Client: The target is a bacterial polymerase beta nucleotidyltransferase domain-containing protein.

Target sequence: MADTQLIEKLRRAAAVFEGTGVLAAYAFGSRITGRPRPDSDCDVGYFRELSAAPDPLPFREEMRLADVLSQAAGVEVDLRDLSDAPLEARGRAVEEGVRLFSGDDVRRVGLERDLLARYHDYKDAFRHMHELRLRSGAGRRTH

Starting minibinder: DRARRLRFAMRWVRRQLRDDPPGRYPQGLFLAELEAQFSAPSLSAEERAERFIALVARLAEQTGIPRYAEILRILRE

This is the structural model for those sequences.
């Protein structure tokens, strides 16, 4: 499923995140979990170390990072800051994605643990809402 | 390259429009306008760029979100 050569190219280029305030970055989306079209972008999401980088990266810096990753990967990289993204987007990137970069392993592990716990609680609550709808005589269960 | 800057900015704007809370401005209309630009084969690249820049300018004015003004400056370089 995952393109091993693409992932290795991205991991080598991920050194570009050093010194930027980025704590961790992940490749995700159709090229990692699904059936990419030949021209589809590669989704890359990152989390800032909020104690050191509380503000978003300058837009020009984010573009430069995306350019470096795209050139290394040979495909266009859709780079997004996940630090303030909706919980589902953050959780999917970490749970389903492939880690490209870790700027501090201890802090990164803590981020992943806390985020995945919240993400799994969110998924449980969503499943319970589906069950309640089935009790009202509507719809079907989803897995 | 200018085309890459525009594509990156368009993706950022699209995500922001989807993520913003409803009710503070007509984000659905802005999103529909942006999506129409992607699907309009009769527009030249220059025409798309000009329409997108105008859309970002209106977003900067209506929302006050600093990133829109930042994007606008970069796209006008």

Consultant: All structures and binding effects discussed here are computed, not measured.

Client: In the first trial, would R11→N in the binder help or hurt the interaction?

Consultant: Neither, by prediction. R11, on helix 1, forms salt bridges with the target's D41 and E76, while the shorter, neutral asparagine only grazes D41 and D78. Those bridges appear dispensable here, but with nothing gained, the starting design remains the parent sequence.

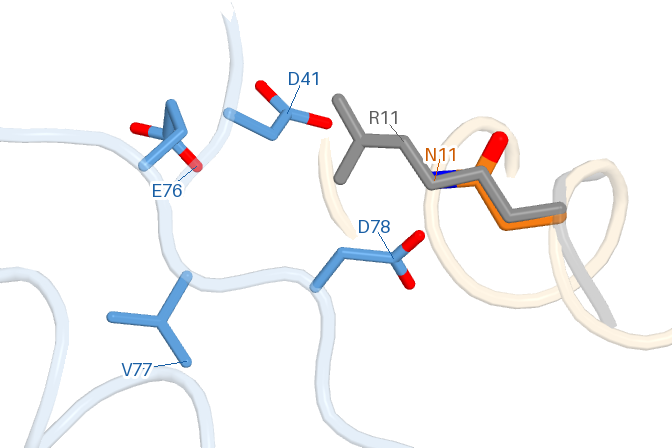
R11→N near the target's D41, E76 and D78, with the old side chain gray, the new one orange and target residues blue. The close-ups each come from a single predicted structure, whose polar contacts are dashed; only those that persist from model to model count as bonds in the text.

Client: Would a variant with E70→R and I74→V be preferred over the parent sequence?

Consultant: No, it is predicted to bind far worse. On helix 4, E70 lies against the target's F59 and hydrogen-bonds to its backbone, whereas arginine finds no lasting contact. Valine at 74 still meets the target's F59 and R60 but loses M63. The binder's R67 also lets go of L57 and F59. New polar contacts from helix 1 don't compensate, and the blame can't be divided between the replacements.

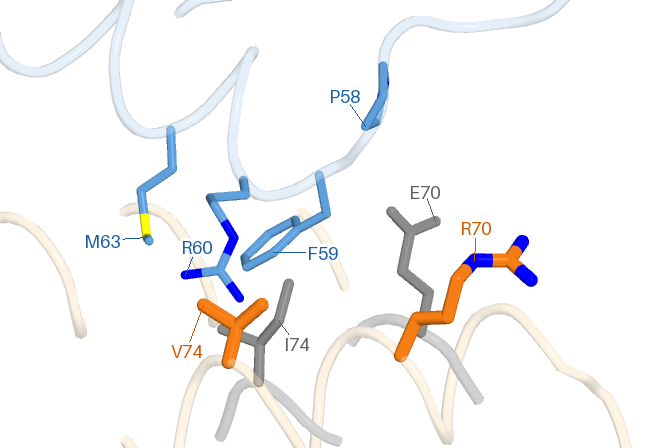
E70→R and I74→V beside the target's P58, F59, R60 and M63.

Client: Is binding gained or reduced with D19→F and R67→K?

Consultant: Greatly reduced, in the model. D19, on helix 1, rests against the target's P86, a contact phenylalanine fails to keep. On helix 4, lysine preserves R67's hydrogen bond to the target's L57 backbone and its salt bridge with E62, but no longer lies against F59. Either loss could contribute.

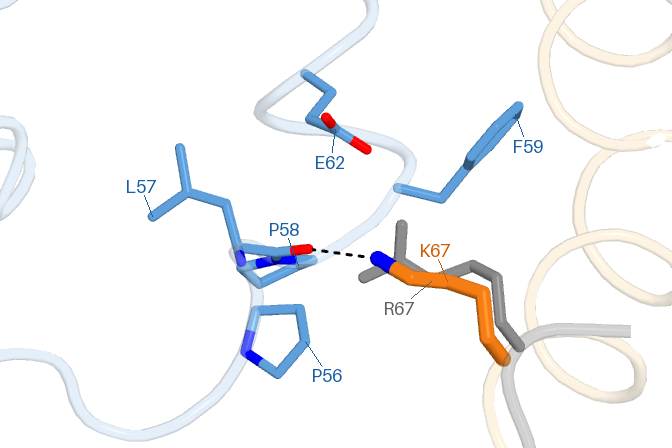
R67→K with the target's L57, F59 and E62.

Client: Does E70→F help or hurt?

Consultant: It is predicted to hurt badly. The variant's placement on the target is too uncertain to describe its contacts. Phenylalanine's side chain cannot make the glutamate's hydrogen bond to the target's F59 backbone, which is a plausible cause.

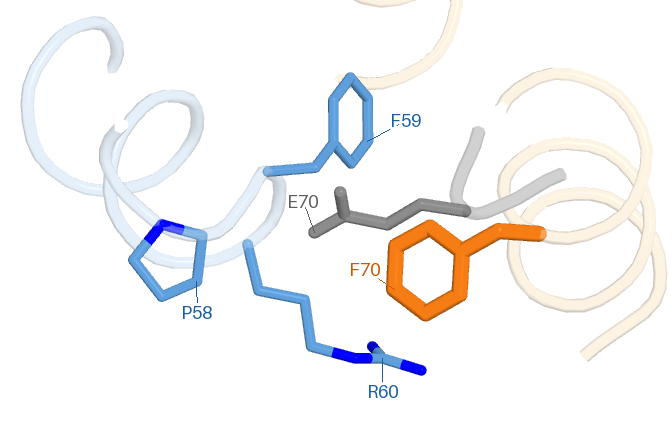
E70→F near the target's P58, F59 and R60.

Client: Would the R4→S variant engage the target better than the parent sequence?

Consultant: No, the two are expected to bind about equally. R4, early in helix 1, pairs with the target's D67, and serine makes no consistent contact. That salt bridge seems to add little, perhaps because water competes for the charges. The parent sequence stays.

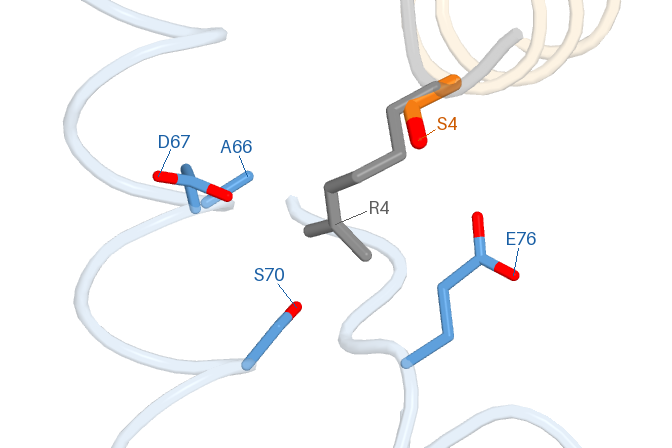
R4→S near the target's A66, D67, S70 and E76.

Client: Is binding gained or reduced with D19→N?

Consultant: Neither; predicted binding is essentially unchanged. The similarly shaped asparagine keeps the contact with the target's P86, though the binder's R15 loses a hydrogen bond to the L79 backbone. A negative charge at 19 seems unnecessary in this setting, but the replacement isn't carried forward.

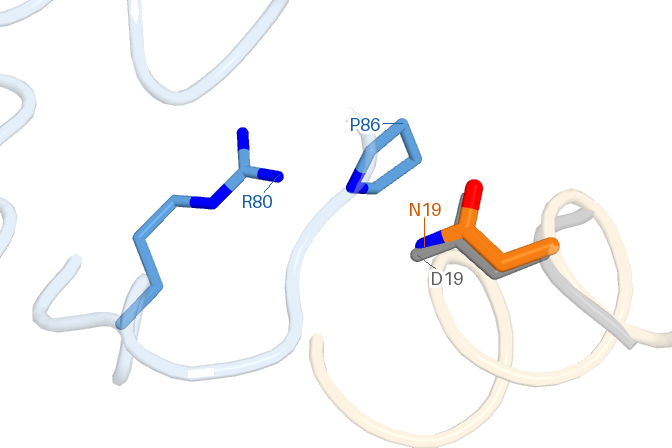
D19→N beside the target's R80 and P86.

Client: Would F8→S with R67→I help or hurt?

Consultant: Hurt, and heavily, according to the prediction. F8, on helix 1, nestles among the target's F59, E62, M63 and A66, while serine reaches only M63. Isoleucine at 67 gives up the bonds to L57 and E62 and just brushes F59, and the binder's E70 loses its packing against F59 too. Both helices lose contacts, so neither replacement can be singled out.

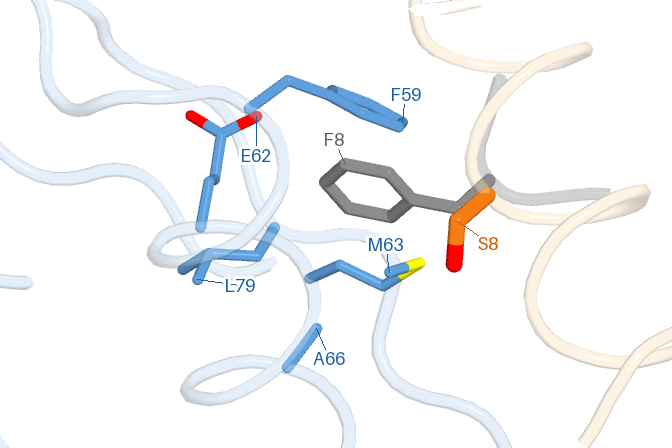
F8→S among the target's F59, E62, M63 and A66.

Client: Is a variant carrying Q27→E and L55→M preferred over the parent sequence?

Consultant: No, the parent sequence is predicted to bind better. These positions, on helices 2 and 3, make no persistent contact with the target before or after. The contacts don't explain the decline; an effect on the binder's own fold or charge is possible.

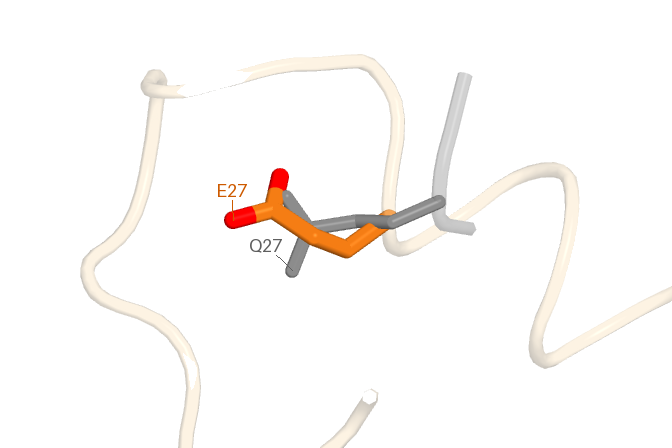
Q27→E, with no target residue close enough to be drawn.

Client: Is binding gained or reduced with F8→H?

Consultant: Gained, by prediction. Histidine gives up phenylalanine's contacts with the target's F59, E62 and A66, but stays against M63 and adds a hydrogen bond to D67. A ring that also carries polar nitrogens probably suits this spot, where a methionine sits beside acidic residues. This variant becomes the parent sequence.

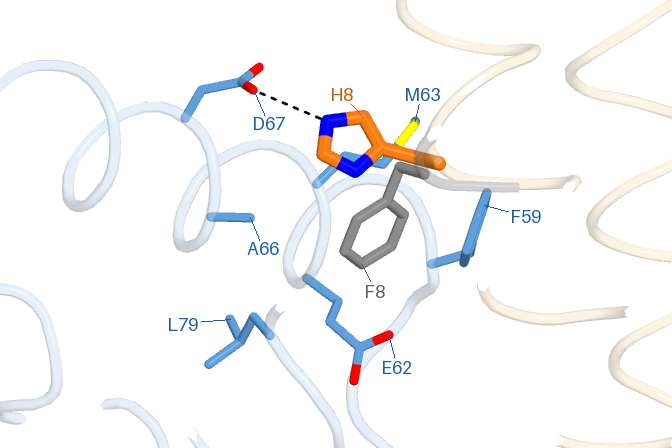
F8→H with the target's F59, E62, M63, A66 and D67.

Client: On that parent sequence, would I74→Q help or hurt?

Consultant: The model says it hurts greatly. I74 sits against the target's F59 and R60. Glutamine keeps both and even reaches M63, but it puts a polar amide on a largely greasy patch, a likely drawback. On helix 1, H8 swaps its hydrogen bond from the target's D67 to E62, and R11 and R15 each give up contact. Touching more residues need not mean a better fit.

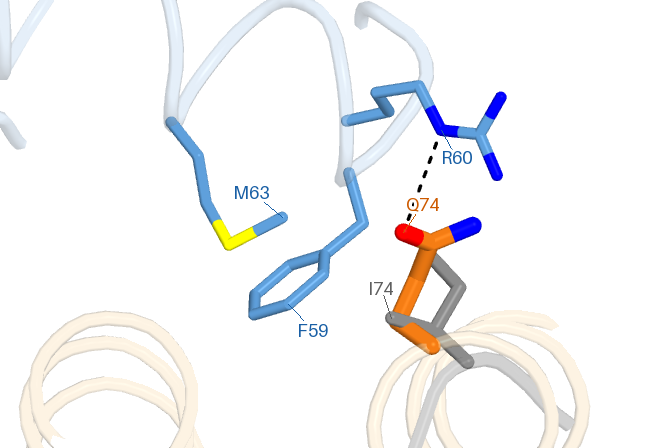
I74→Q against the target's F59, R60 and M63.

Client: Would the I71→N variant be preferred for engaging the target?

Consultant: No, its computed binding is much weaker. Both side chains touch the target's F59 from helix 4, but asparagine is smaller and polar, presumably a poorer partner for an aromatic ring. Elsewhere, H8 loses its bond to the target's D67, and D19 loses a salt bridge it makes with R80 in the parent sequence.

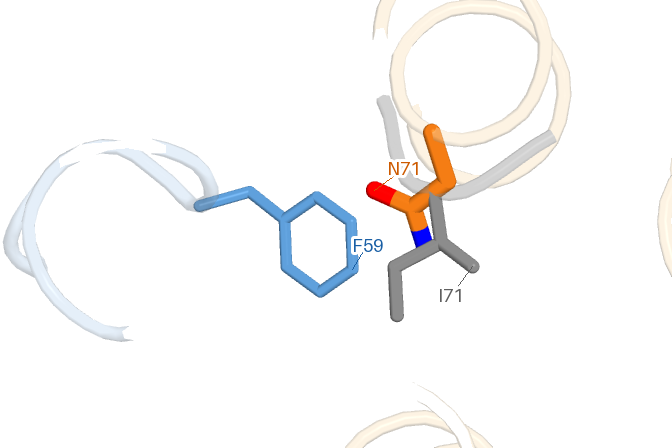
I71→N next to the target's F59.

Client: Is binding gained or reduced with E70→W?

Consultant: Sharply reduced, as modelled. Tryptophan loses the hydrogen bond and packing at the target's F59 and only skims R60. Helix 1 picks up some packing but loses polar links to the target's D67, L79 and R80. Arginine, phenylalanine and tryptophan at 70 all lack glutamate's ability to accept a backbone hydrogen bond, which may be what this site needs.

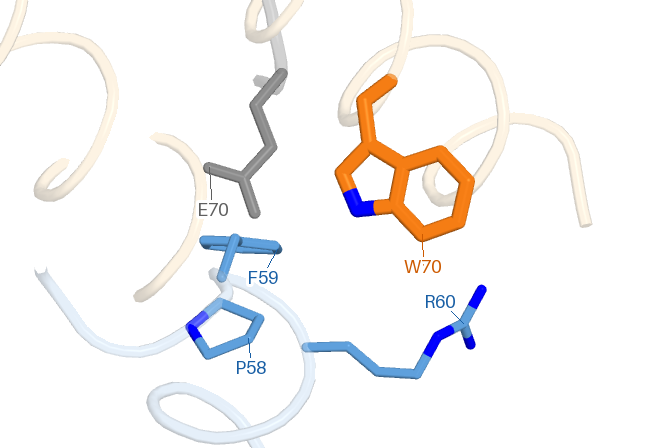
E70→W near the target's P58, F59 and R60.

Client: Does G28→A help or hurt?

Consultant: Neither, really, in the prediction. Alanine generally favors helices more than glycine does, but this helix 2 position stays clear of the target either way. The binder's R4 gains some packing against the target's D67, with no evident benefit, so the parent sequence stands.

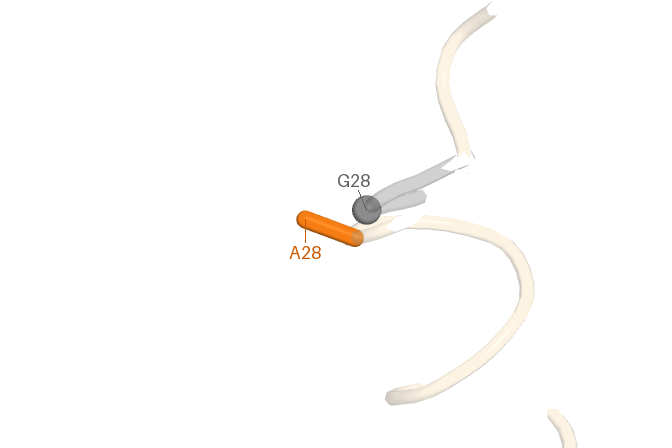
G28→A, with no target residue near enough to show.

Client: Would R67→K alone be preferred over the parent sequence?

Consultant: No, the parent sequence has the better predicted binding. Lysine again keeps the hydrogen bond to the target's L57 backbone and loses the contact with F59. With the replacement isolated, it seems charge alone is not enough: arginine's broad, flat end probably fits better against the ring.

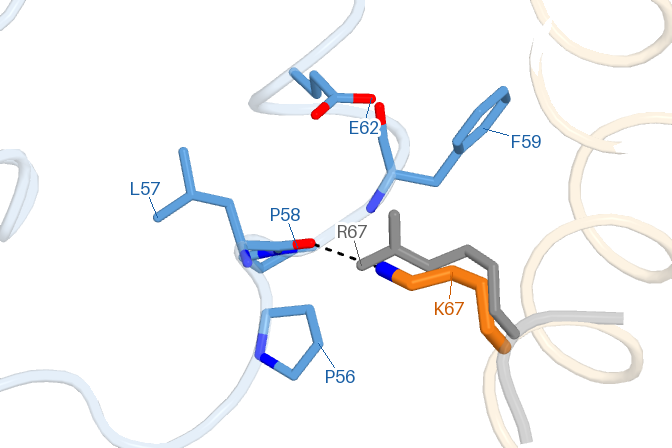
R67→K beside the target's L57, P58, F59 and E62.

Client: Is binding gained or reduced with R15→N and Q27→A?

Consultant: The prediction is a gain. R15, on helix 1, bridges to the target's D78 and bonds to the L79 backbone, but also crowds the positively charged R80. Asparagine hydrogen-bonds to D78 and rests against R80 without that repulsion, while the binder's R14 takes over the salt bridge with D78. Position 27 still doesn't engage the target. Relief of the charge conflict is a reasonable explanation, though neither replacement is tested alone. Both enter the parent sequence.

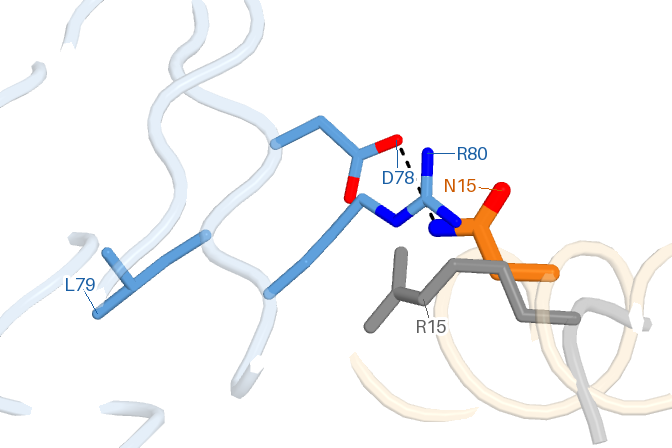
R15→N with the target's D78, L79 and R80.

Client: Would N15→L with I71→V help or hurt?

Consultant: They are expected to hurt severely. Leucine stays against the target's R80 but cannot hydrogen-bond to D78, and the binder's R14 loses its bridge to D78 as well. Valine at 71 still touches F59, with a smaller side chain. Extra packing elsewhere doesn't make up the difference, and either replacement could be responsible.

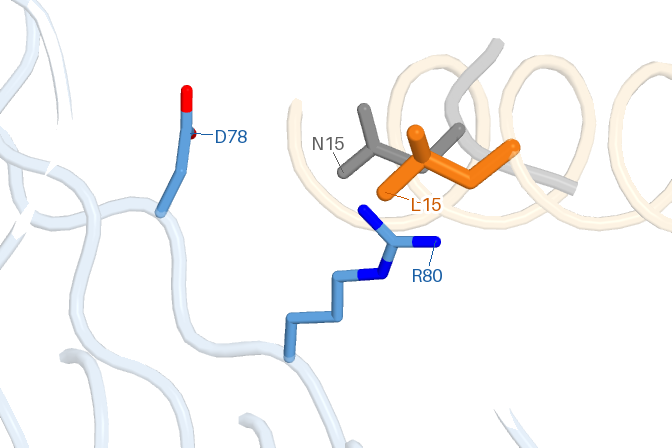
N15→L beside the target's D78 and R80.

Client: Which design comes out best overall?

Consultant: The one carrying F8→H, R15→N and Q27→A. It is predicted to bind better than the starting design, and its interface is modelled with confidence.

Final sequence: DRARRLRHAMRWVRNQLRDDPPGRYPAGLFLAELEAQFSAPSLSAEERAERFIALVARLAEQTGIPRYAEILRILRE

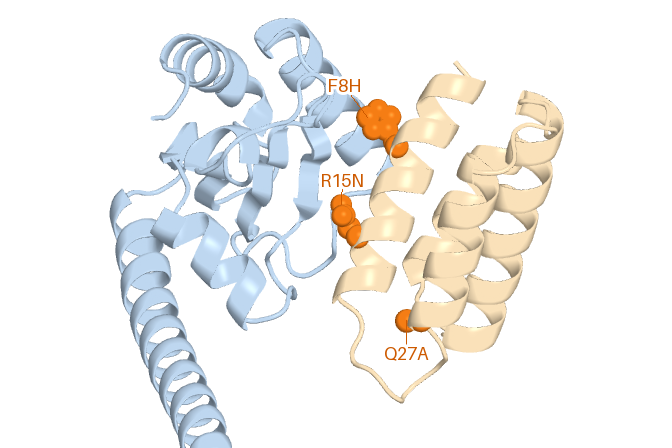
The whole final complex, with the target pale blue, the binder pale orange and side chains that differ from the start as orange spheres.

Client: What does this target want from a binder?

Consultant: The predictions favor a close fit around the target's F59, which is surrounded by the binder's A9, W12, R67, E70, I71 and I74. They favor arginine at 67 for both packing and a backbone hydrogen bond, glutamate at 70 to accept another, and nonpolar isoleucines at 71 and 74.

Along helix 1, they favor histidine at 8, meeting the target's M63 and D67. Less certainly, they favor a neutral hydrogen-bonding residue at 15, beside the target's D78 and R80, with the binder's R14 supplying the positive charge. The salt bridges from R4 and R11 each look expendable, at least in the starting design.

The predictions argue against aromatic residues at 70, polar amides at 71 or 74, and lysine at 67. Arginine at 70, leucine at 15 and valine at 71 or 74 are also suspect, though each appears only alongside another replacement.